The target was 3-oxoacyl-ACP reductase from Actinomycetes.

Target sequence: MTENPDTSGTTAEKTAGEGRVAVVSGGSRGLGRVLVERLLADGWHVATFSRSASDFVTEAMAAHPGSFHWEAVDLGEPETARTFVRNVHRVFGRLDLLVNNAGIVREELLFTMPPKAIESLITANLVAPIMLTQACARVMTRQGGGAIVNISSINAVRGYRGVSVYAAAKAGLDGFTRSLARELGGHGIRVNSVVPGYFDSAMTAEMPAASRARIERRTPLGRLAAADDVADAVLYLSSPRAEFVTGQSMVIDGGLTC

Starting nanobody binder, numbered sequentially rather than by an antibody scheme: QVQLVESGGGLVQAGGSLRLSCAASGRTDGTVGMGWFRQAPGKEREFVAVVIWDSDRTDYAHSVKGRFTISRDNAKNTVYLQMNSLKPEDTAVYYCAVIVITPGGRLEAYWGQGTQVTVSS

Modelled complex:
């Protein structure tokens, strides 16, 4: 007595049984929002934070109350990372992916940059991701696996006026990626960077038309990326298809800096 | 503590309409939205609709978009779900939810007891 079940009606992701859990820093807007949306749509449990609740995070909580978690967290207080990760582990019971996306940018020449702004840029863009990673990696090590994706910037690999401190922090993340990949590989944890160029966002919508046109002309693929172009790279690096990829930097800039 | 009372459920023929309502009372400080969820027998609870307090934005599950409308009455602390063109697949227990930011800075959702909606073919 043999049945050929109709697999077209089977909920394949439900049979995986164990919801995969992602932490995305800064998930309330921009690339972080796109990543949260994509992960939730793929059946992940997602935890994120931002300074304040946006319409998006409220909508996400409404749509995914058993699989979405948000806390108000200030990147200027990176020591709170351990508490946030403890709360995520309490709620979801595991952690499989960390995306270090949150950060701040400040364009200013070094001569005029206040010391507090220097400290804020390094803290938010480098110290906070490192401390969040430390907390997440402890959980992943106990589980025997995981993936970490650091969002860097083309400013880390090509110099521009007015971004020297920001570039230092993002380049520091790339160095952190390489060294940490060697430390965590034996625990089944992969660590990679995604290095975006310019992509469409509320921020780039305010870009002068001449500046946008110049970037488009210099870009071999002839346009700015969509946020989804960057998100695709993150999701690839987070997936089983990238299981032999660690310690790498993947530039997503349409060839701008090649 | 938040108290949520749903009403308006019942039996209806396919193609018909129902209007659900939900009154929230008690401690509603920190409310950022209210919404509706449903749970069919043997299935997990699923999202139906939400309205965001500050922006008045609404969002809907794809399966109900164009057929269901969420609205609110701030004077009565009440949210409504107008359900049109009902299908047998809409049969479920419908839950009202309120979404709050806690003093600790977390988003949490609280549910009511639910009201049964049955759509006969």
């Amino acid at each position: 007595m043999t049945e050929n079940p109709d697999t077209s009606g089977t909920t394949a992701e439900k049979t995986a049984g164990e919801g995969r859990v992602a932490v995305v820093s800064g998930g309330s807007r921009g690339l972080g929002r796109v990543l949260v949306e994509r992960l939730l749509a793929d059946g992940w449990h997602v935890a994120t934070f931002s300074r304040s609740a946006s319409d998006f995070v409220t909508e996400a909580m409404a749509a995914h109350p058993g699989s979405f978690h948000w806390e108000a967290v200030d990147l200027g207080e990176p020591e709170t990372a351990r508490t946030f990760v403890r709360n995520v582990h309490r709620v979801f019971g595991r952690l499989d992916l960390l995306v270090n996306n949150a950060g701040i940018v400040r364009e200013e020449l070094l001569f005029t940059m206040p010391p507090k702004a220097i400290e804020s840029l390094i803290t938010a863009n480098l110290v906070a991701p490192i401390m969040l990673t430390q907390a997440c990696a402890r959980v992943m090590t106990r589980q025997g696996g995981g993936a970490i994706v650091n969002i860097s910037s083309i400013n880390a690999v090509r110099g521009y006026r007015g971004v020297s401190v920001y570039a230092a922090a993002k380049a520091g993340l790339d160095g952190f990626t390489r060294s940490l990949a060697r430390e965590l590989g034996g625990h089944g944890i992969r660590v990679n960077s995604v290095v975006p160029g310019y992509f469409d966002s509320a921020m780039t919508a305010e870009m002068p038309a001449a500046s946008r046109a110049r970037i488009e002309r210099r870009t071999p693929l002839g346009r700015l990326a969509a946020a989804d172009d960057v998100a695709d790279a993150v999701l690839y690096l987070s997936s089983p298809r990238a299981e032999f990829v660690t310690g790498q930097s993947m530039v997503i800039d349409g060839g701008l800096t090649c | 503590q938040v108290q949520l009372v749903e009403s308006g459920g019942g039996l209806v023929q396919a193609g018909g309409s129902l209007r659900l309502s939900c009154a929230a009372s008690g401690r509603t400080d920190g409310t950022v939205g209210m919404g509706w969820f449903r749970q069919a027998p043997g299935k997990e609870r699923e999202f139906v609709a939400v309205v965001i307090w500050d922006s008045d934005r609404t969002d809907y599950a794809h399966s109900v978009k164009g057929r269901f409308t969420i609205s609110r009455d701030n004077a009565k602390n009440t949210v409504y779900l107008q359900m049109n063109s009902l299908k047998p697949e809409d049969t479920a227990v419908y839950y009202c939810a309120v979404i709050v930011i806690t003093p600790g800075g977390r988003l949490e959702a609280y549910w009511g007891q639910g009201t049964q909606v049955t759509v006969s073919s």

All structures and outcomes below were computed by a predictive model, and binding was never measured.

## Step 1: Gly105

The binder swap p.Gly105Tyr was predicted to be deleterious relative to the starting design, which remained the parent sequence. Gly105, in CDR3, had formed a backbone-to-backbone hydrogen bond with Ala72 on a target strand. With tyrosine, the model could not place the binder reliably. Such a bond brings the main chains close together, which may have left little room for a ring.

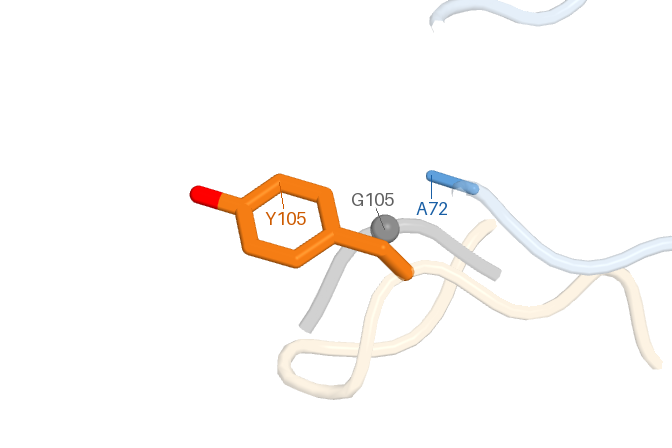
Close-up of p.Gly105Tyr near target Ala72, with the old side chain in gray, the new one in orange and target residues in blue. Throughout, dashed lines are the polar contacts of just the one model drawn; the text goes by what most predictions agree on, which may be fewer bonds.

## Step 2: Gly105 and Leu107

The pair p.Gly105Arg/p.Leu107Phe scored below the parent sequence and was dropped. In CDR3, Leu107 had rested against target Val57, Met61 and Trp70, and its backbone had hydrogen-bonded to that of Trp70. Both swaps added bulk where the loop met the target strand, and no dependable binding mode emerged. Their effects could not be separated.

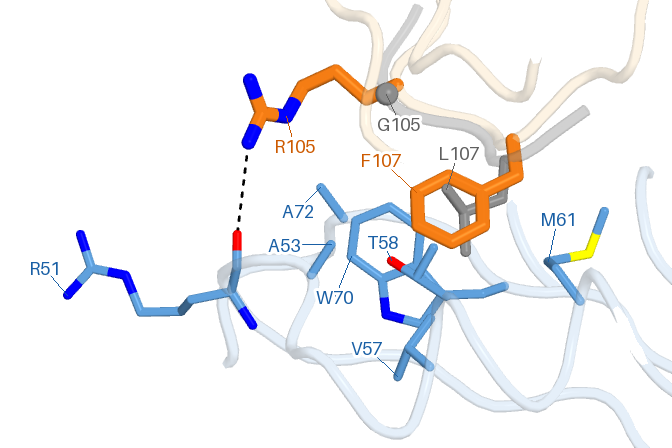
The swaps p.Gly105Arg/p.Leu107Phe, with target residues including Val57, Met61, Trp70 and Ala72.

## Step 3: Gly105

With p.Gly105Trp, the binder was less likely to bind, by the model, and the parent sequence was kept. Its placement became uncertain, leaving no support for the hydrogen bond to target Ala72. As with tyrosine, crowding by a large aromatic side chain was a plausible cause.

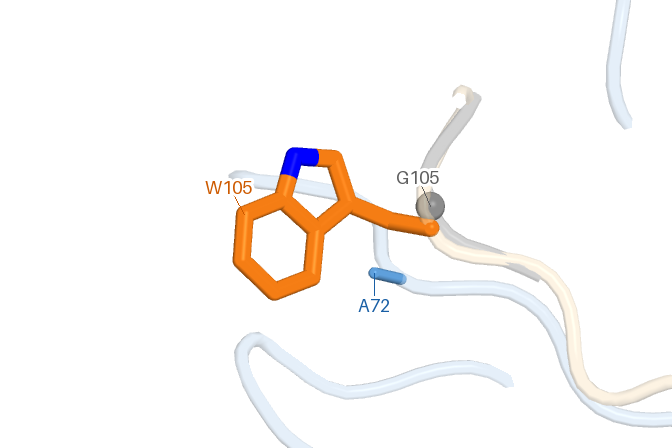
The swap p.Gly105Trp beside target Ala72.

## Step 4: Leu107

On its own, p.Leu107Tyr was predicted to be damaging and was not retained. Leucine had suited the hydrophobic patch of target Val57, Met61 and Trp70, whereas the variant had no well-defined position on the target. A long, rigid ring with a polar hydroxyl probably matched this patch less well.

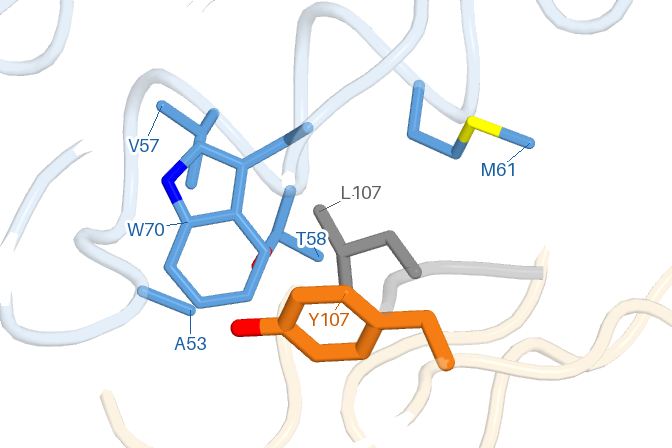
The p.Leu107Tyr variant laid onto the parent's pose, near target Val57, Met61 and Trp70.

## Step 5: Gly33 and Arg106

The model ranked p.Gly33Ser/p.Arg106Ile below the parent sequence, which stayed unchanged. Gly33, in CDR1, had only grazed target Thr58. Arg106, in CDR3, had lain against target Glu71 but also near the like-charged Arg90. Isoleucine removed that potential repulsion along with any attraction to the glutamate. The resulting complex was uncertain, and neither swap could be blamed individually.

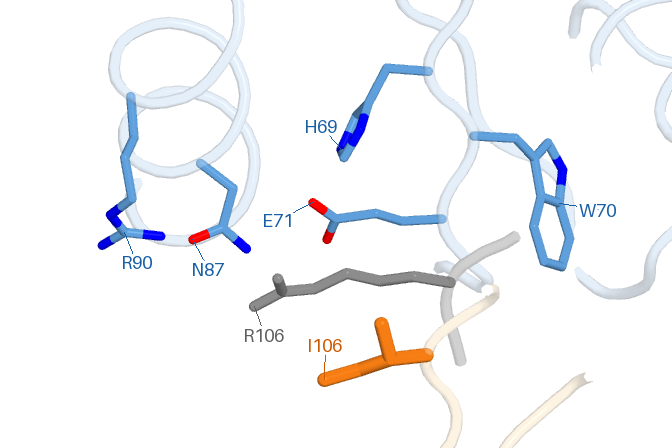
The swap p.Arg106Ile, with the variant laid onto the parent's pose near target Glu71 and Arg90.

## Step 6: Arg57 and Leu107

The combination p.Arg57Val/p.Leu107Phe was predicted to be deleterious and was set aside. Binder Arg57, in CDR2, had formed a salt bridge with target Glu59 while sitting near the positively charged target Arg33. Valine could make no salt bridge, and phenylalanine placed a ring where Leu107 had fitted. Either change might explain why the model found no convincing arrangement.

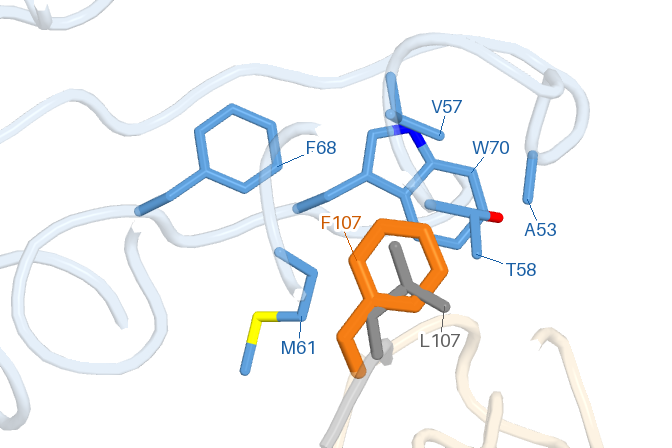
The swap p.Leu107Phe, with the variant laid onto the parent's pose near target Val57, Met61 and Trp70.

## Step 7: Gly105

The swap p.Gly105Val scored below the parent sequence, so glycine stayed. Although valine is much smaller than the aromatic residues tried earlier, the binder again lacked a reliable placement. Bonding to target Ala72 may have required either very close approach or a backbone conformation that glycine adopts most easily.

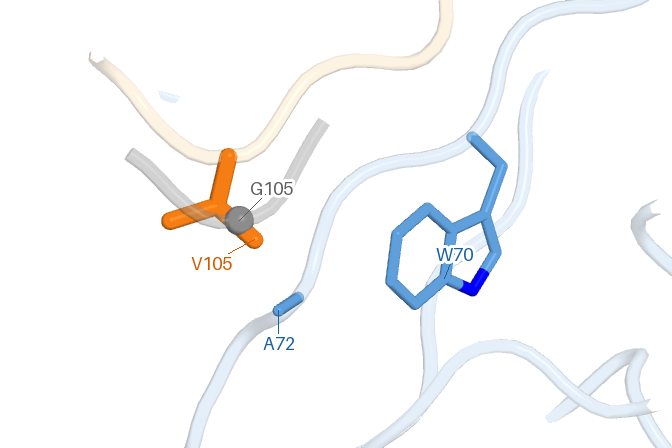
The swap p.Gly105Val near target Trp70 and Ala72.

## Step 8: Gly33

Introducing p.Gly33Phe made the binder less likely to bind, by the model, and the swap was discarded. Glycine's marginal contact with target Thr58 gave way to an unresolved interface. Light contact evidently did not guarantee spare room, and the ring may have crowded the target helix or the binder's own loops.

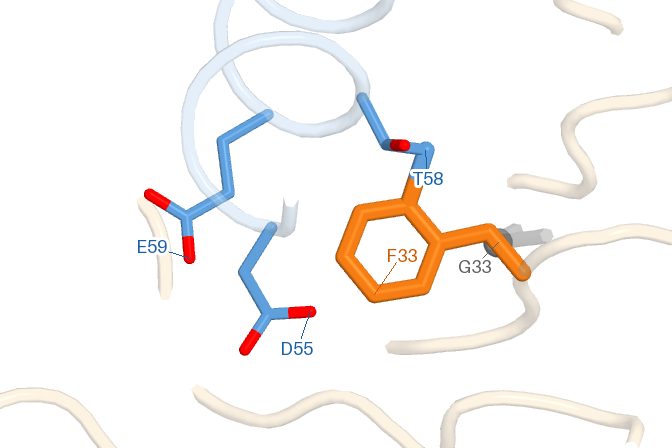
The swap p.Gly33Phe near target Asp55, Thr58 and Glu59.

## Step 9: Gly105

A deleterious effect was predicted for p.Gly105Met, which was not carried forward. Even this flexible, unbranched side chain yielded no trustworthy complex in which to find the bond to target Ala72. The common problem at this position therefore seemed to be the loss of glycine, whatever the shape of its replacement.

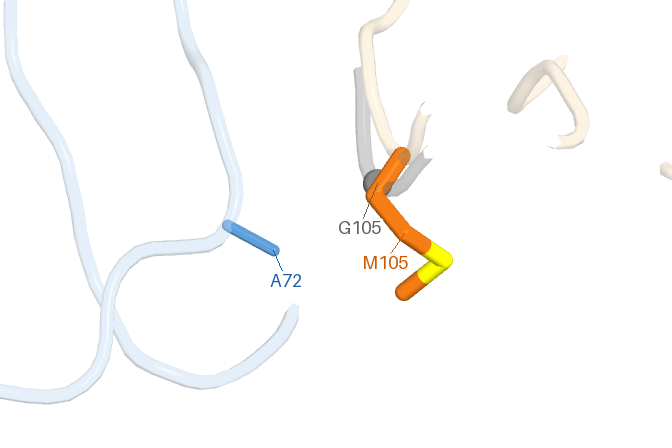
The swap p.Gly105Met beside target Ala72.

## Step 10: Thr31

The swap p.Thr31Ile was predicted to be strongly beneficial, and the variant became the parent sequence. Neither threonine nor isoleucine at this CDR1 position touched the target consistently. However, the binder shifted and gained contacts near the target's N-terminus: binder Ala109 formed a backbone hydrogen bond with target Ala12, and binder Tyr110 settled against target Thr10 and Thr11. The effect thus appeared indirect, perhaps arising from a change in how the binder's loops were supported.

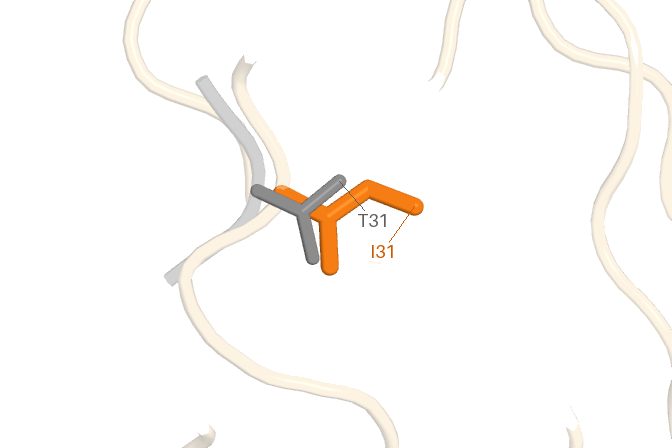
The swap p.Thr31Ile, with the old binder laid onto the new pose and no target residue close enough to be drawn.

## Step 11: Gly33

On this new background, p.Gly33Glu scored far below the parent sequence and was rejected. Where glycine had brushed target Thr58, glutamate left the binder's position in doubt. Its negative charge may have been unwelcome beside an acidic stretch of helix, but uncharged replacements had also fared poorly, making limited space the more general inference.

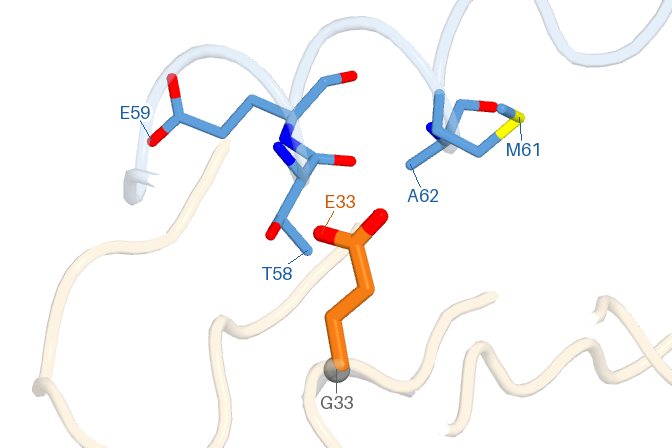
The p.Gly33Glu variant laid onto the parent's pose, near target Thr58, Glu59, Met61 and Ala62.

## Step 12: Trp53

The CDR2 swap p.Trp53Leu was predicted to be advantageous and joined p.Thr31Ile in the parent sequence. It exchanged a large aromatic side chain for a smaller aliphatic one. Neither made lasting contact with the target, so the contacts did not explain the gain.

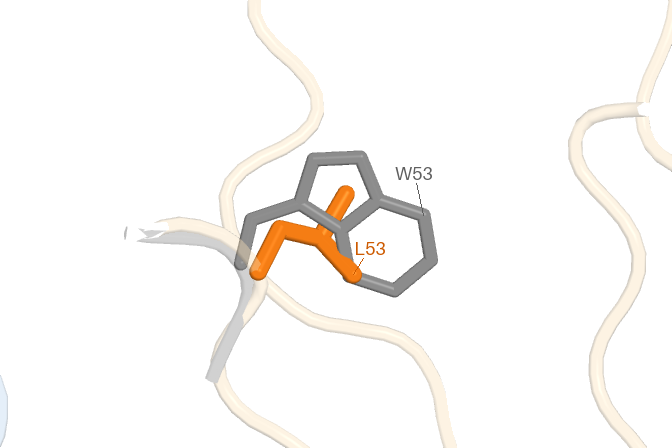
The swap p.Trp53Leu, with no target residue close enough to be drawn.

## Step 13: Ile52

With p.Ile52Tyr, the binder was much less likely to bind, by the model, and isoleucine was retained. This CDR2 residue had sat against Asp55, Thr58 and Glu59 on the target helix. Tyrosine produced no credible binding mode, suggesting that the space suited a compact aliphatic group better than a ring, despite the polar surroundings.

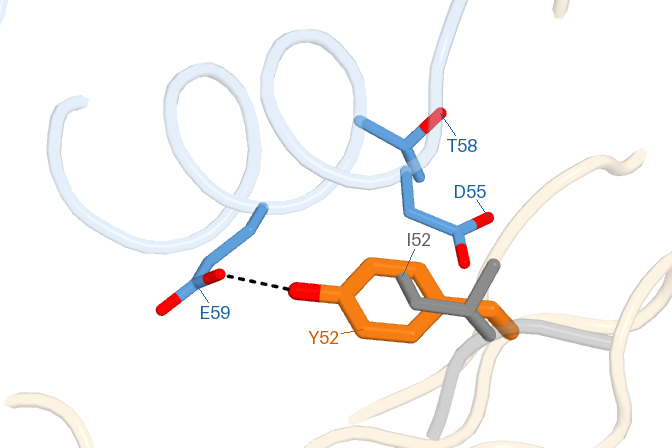
The swap p.Ile52Tyr near target Asp55, Thr58 and Glu59.

## Step 14: Ile99 and Gly105

The pair p.Ile99Val/p.Gly105Tyr was predicted to be severely damaging, leaving the parent sequence in place. Ile99, in CDR3, had covered target Thr58, Met61 and Ala62, while Gly105 had bonded to Ala72. The variant could not be positioned with confidence. Because p.Gly105Tyr had already been unfavorable alone, the result said little about valine at position 99.

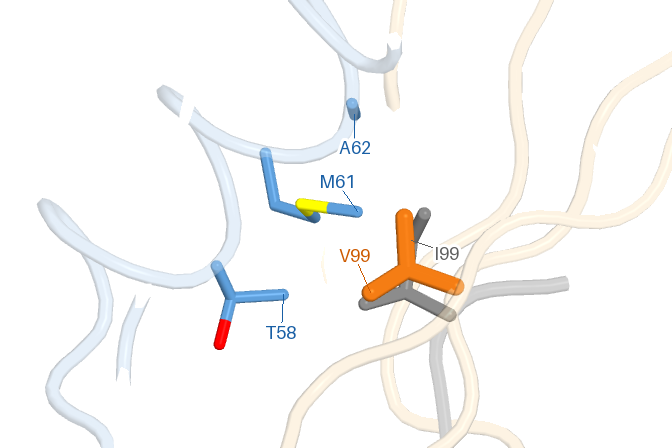
The swap p.Ile99Val near target Thr58, Met61 and Ala62.

## Step 15: Ile52 and Leu107

Together, p.Ile52Leu/p.Leu107Ile were predicted to be neutral, and the parent sequence was not replaced. Leu52 still met target Asp55, Thr58 and Glu59. Ile107 kept the contacts with target Val57, Met61 and Trp70, including the backbone hydrogen bond. Binder Arg57 no longer lay near target Arg33, without evident benefit. Preserving size and hydrophobicity apparently mattered more at these sites than the exact branching.

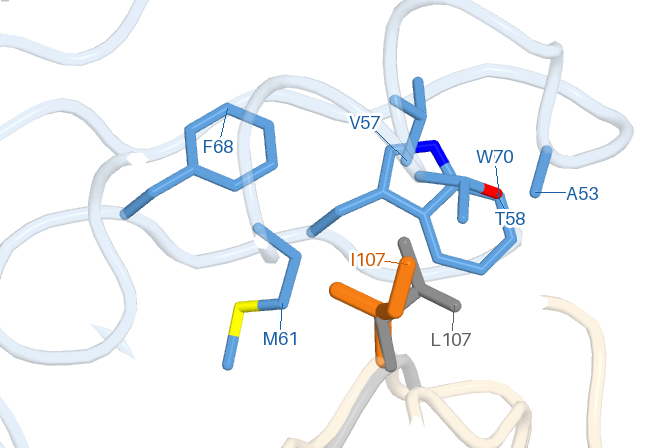
The swap p.Leu107Ile among target residues including Val57, Met61 and Trp70.

## Step 16: Ile99 and Tyr110

The CDR3 pair p.Ile99Tyr/p.Tyr110Trp scored above the parent sequence, and both swaps were adopted. Tyr99 lay against target Thr58, Met61 and Ala62, as isoleucine had, possibly covering them more broadly. Tyr110 had touched target Gly9 and Thr10, whereas Trp110 had no consistent partner. The binder shifted, its framework residue Trp111 gained a backbone hydrogen bond to target Asn4, and its Arg57 moved away from target Arg33. Neither swap was tested alone, so the gain belonged to the pair.

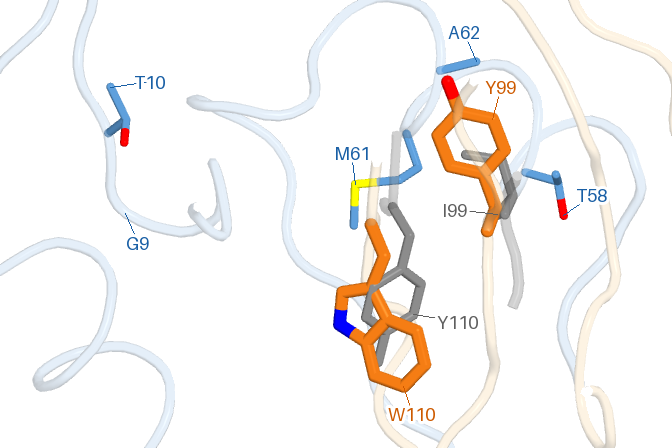
The swaps p.Ile99Tyr/p.Tyr110Trp, with target Gly9, Thr10, Thr58, Met61 and Ala62.

## Step 17: Leu107

The swap p.Leu107Gln was predicted to be strongly deleterious and was not kept. Glutamine still touched target Met61, reached His69 and hydrogen-bonded to the backbone of Phe68 and Trp70, but lost leucine's packing against Val57 and Trp70. As the binder shifted, its Ile101 met target Ala53 and Met61, and its Arg57 returned to the vicinity of target Arg33. The polar contacts apparently did not compensate for the lost hydrophobic fit.

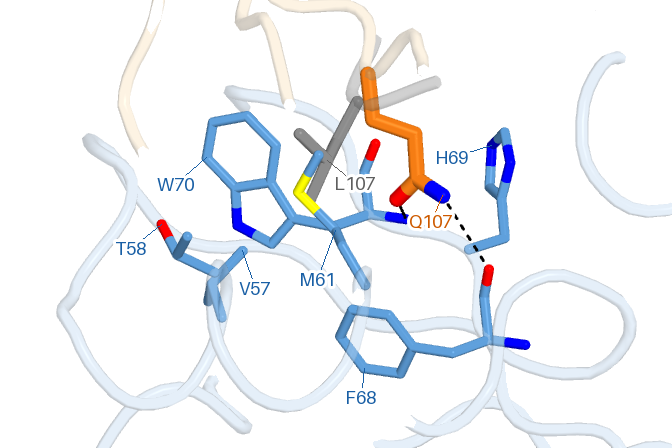
The swap p.Leu107Gln among target Val57, Met61, Phe68, His69 and Trp70.

## The resulting design

The best design came from step 16 and carried p.Thr31Ile/p.Trp53Leu/p.Ile99Tyr/p.Tyr110Trp. It scored far above the starting binder, and its interface was predicted with confidence.

Final sequence: QVQLVESGGGLVQAGGSLRLSCAASGRTDGIVGMGWFRQAPGKEREFVAVVILDSDRTDYAHSVKGRFTISRDNAKNTVYLQMNSLKPEDTAVYYCAVYVITPGGRLEAWWGQGTQVTVSS

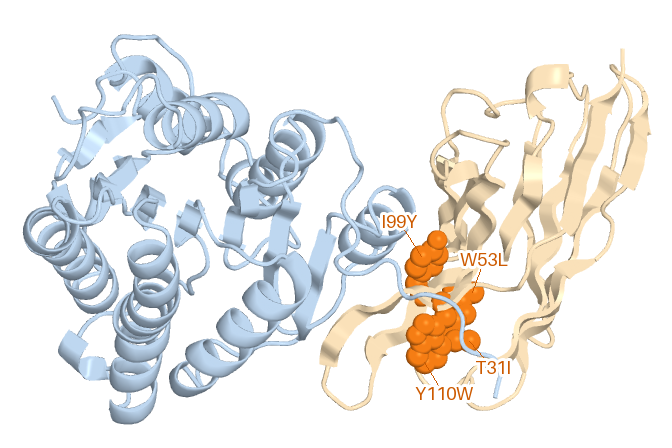
The whole final complex, with the target in pale blue, the binder in pale orange and side chains that differ from the start as orange spheres.

## What the predictions favored

The modelled interface centered on the target helix spanning Asp55 to Ala63 and the strand from Trp70 to Ala72. At the strand, the predictions favored backbone hydrogen bonds from binder positions 105 and 107. Position 105 called for glycine, and position 107 for a medium aliphatic side chain, leucine or isoleucine, against target Val57, Met61 and Trp70. Binder Ile101 also contacted Trp70.

Along the helix, the predictions favored isoleucine or leucine at binder position 52. Position 99 had room for tyrosine over target Thr58, Met61 and Ala62, although its benefit was seen only alongside Trp110. Binder framework Phe47 and CDR2 Val50 added hydrophobic contact around target Ala62. The helix's acidic residues were met by binder Ser55, hydrogen-bonded to Asp55, and binder Arg57, salt-bridged to Asp55 and Glu59, though neither binder residue was changed in isolation.

Away from steady contact, Ile31 and Leu53 were favored in the binder for reasons that remained unclear. The predictions argued against replacing binder Gly33 or Gly105, against tyrosine at position 52, and against aromatic or polar side chains at position 107.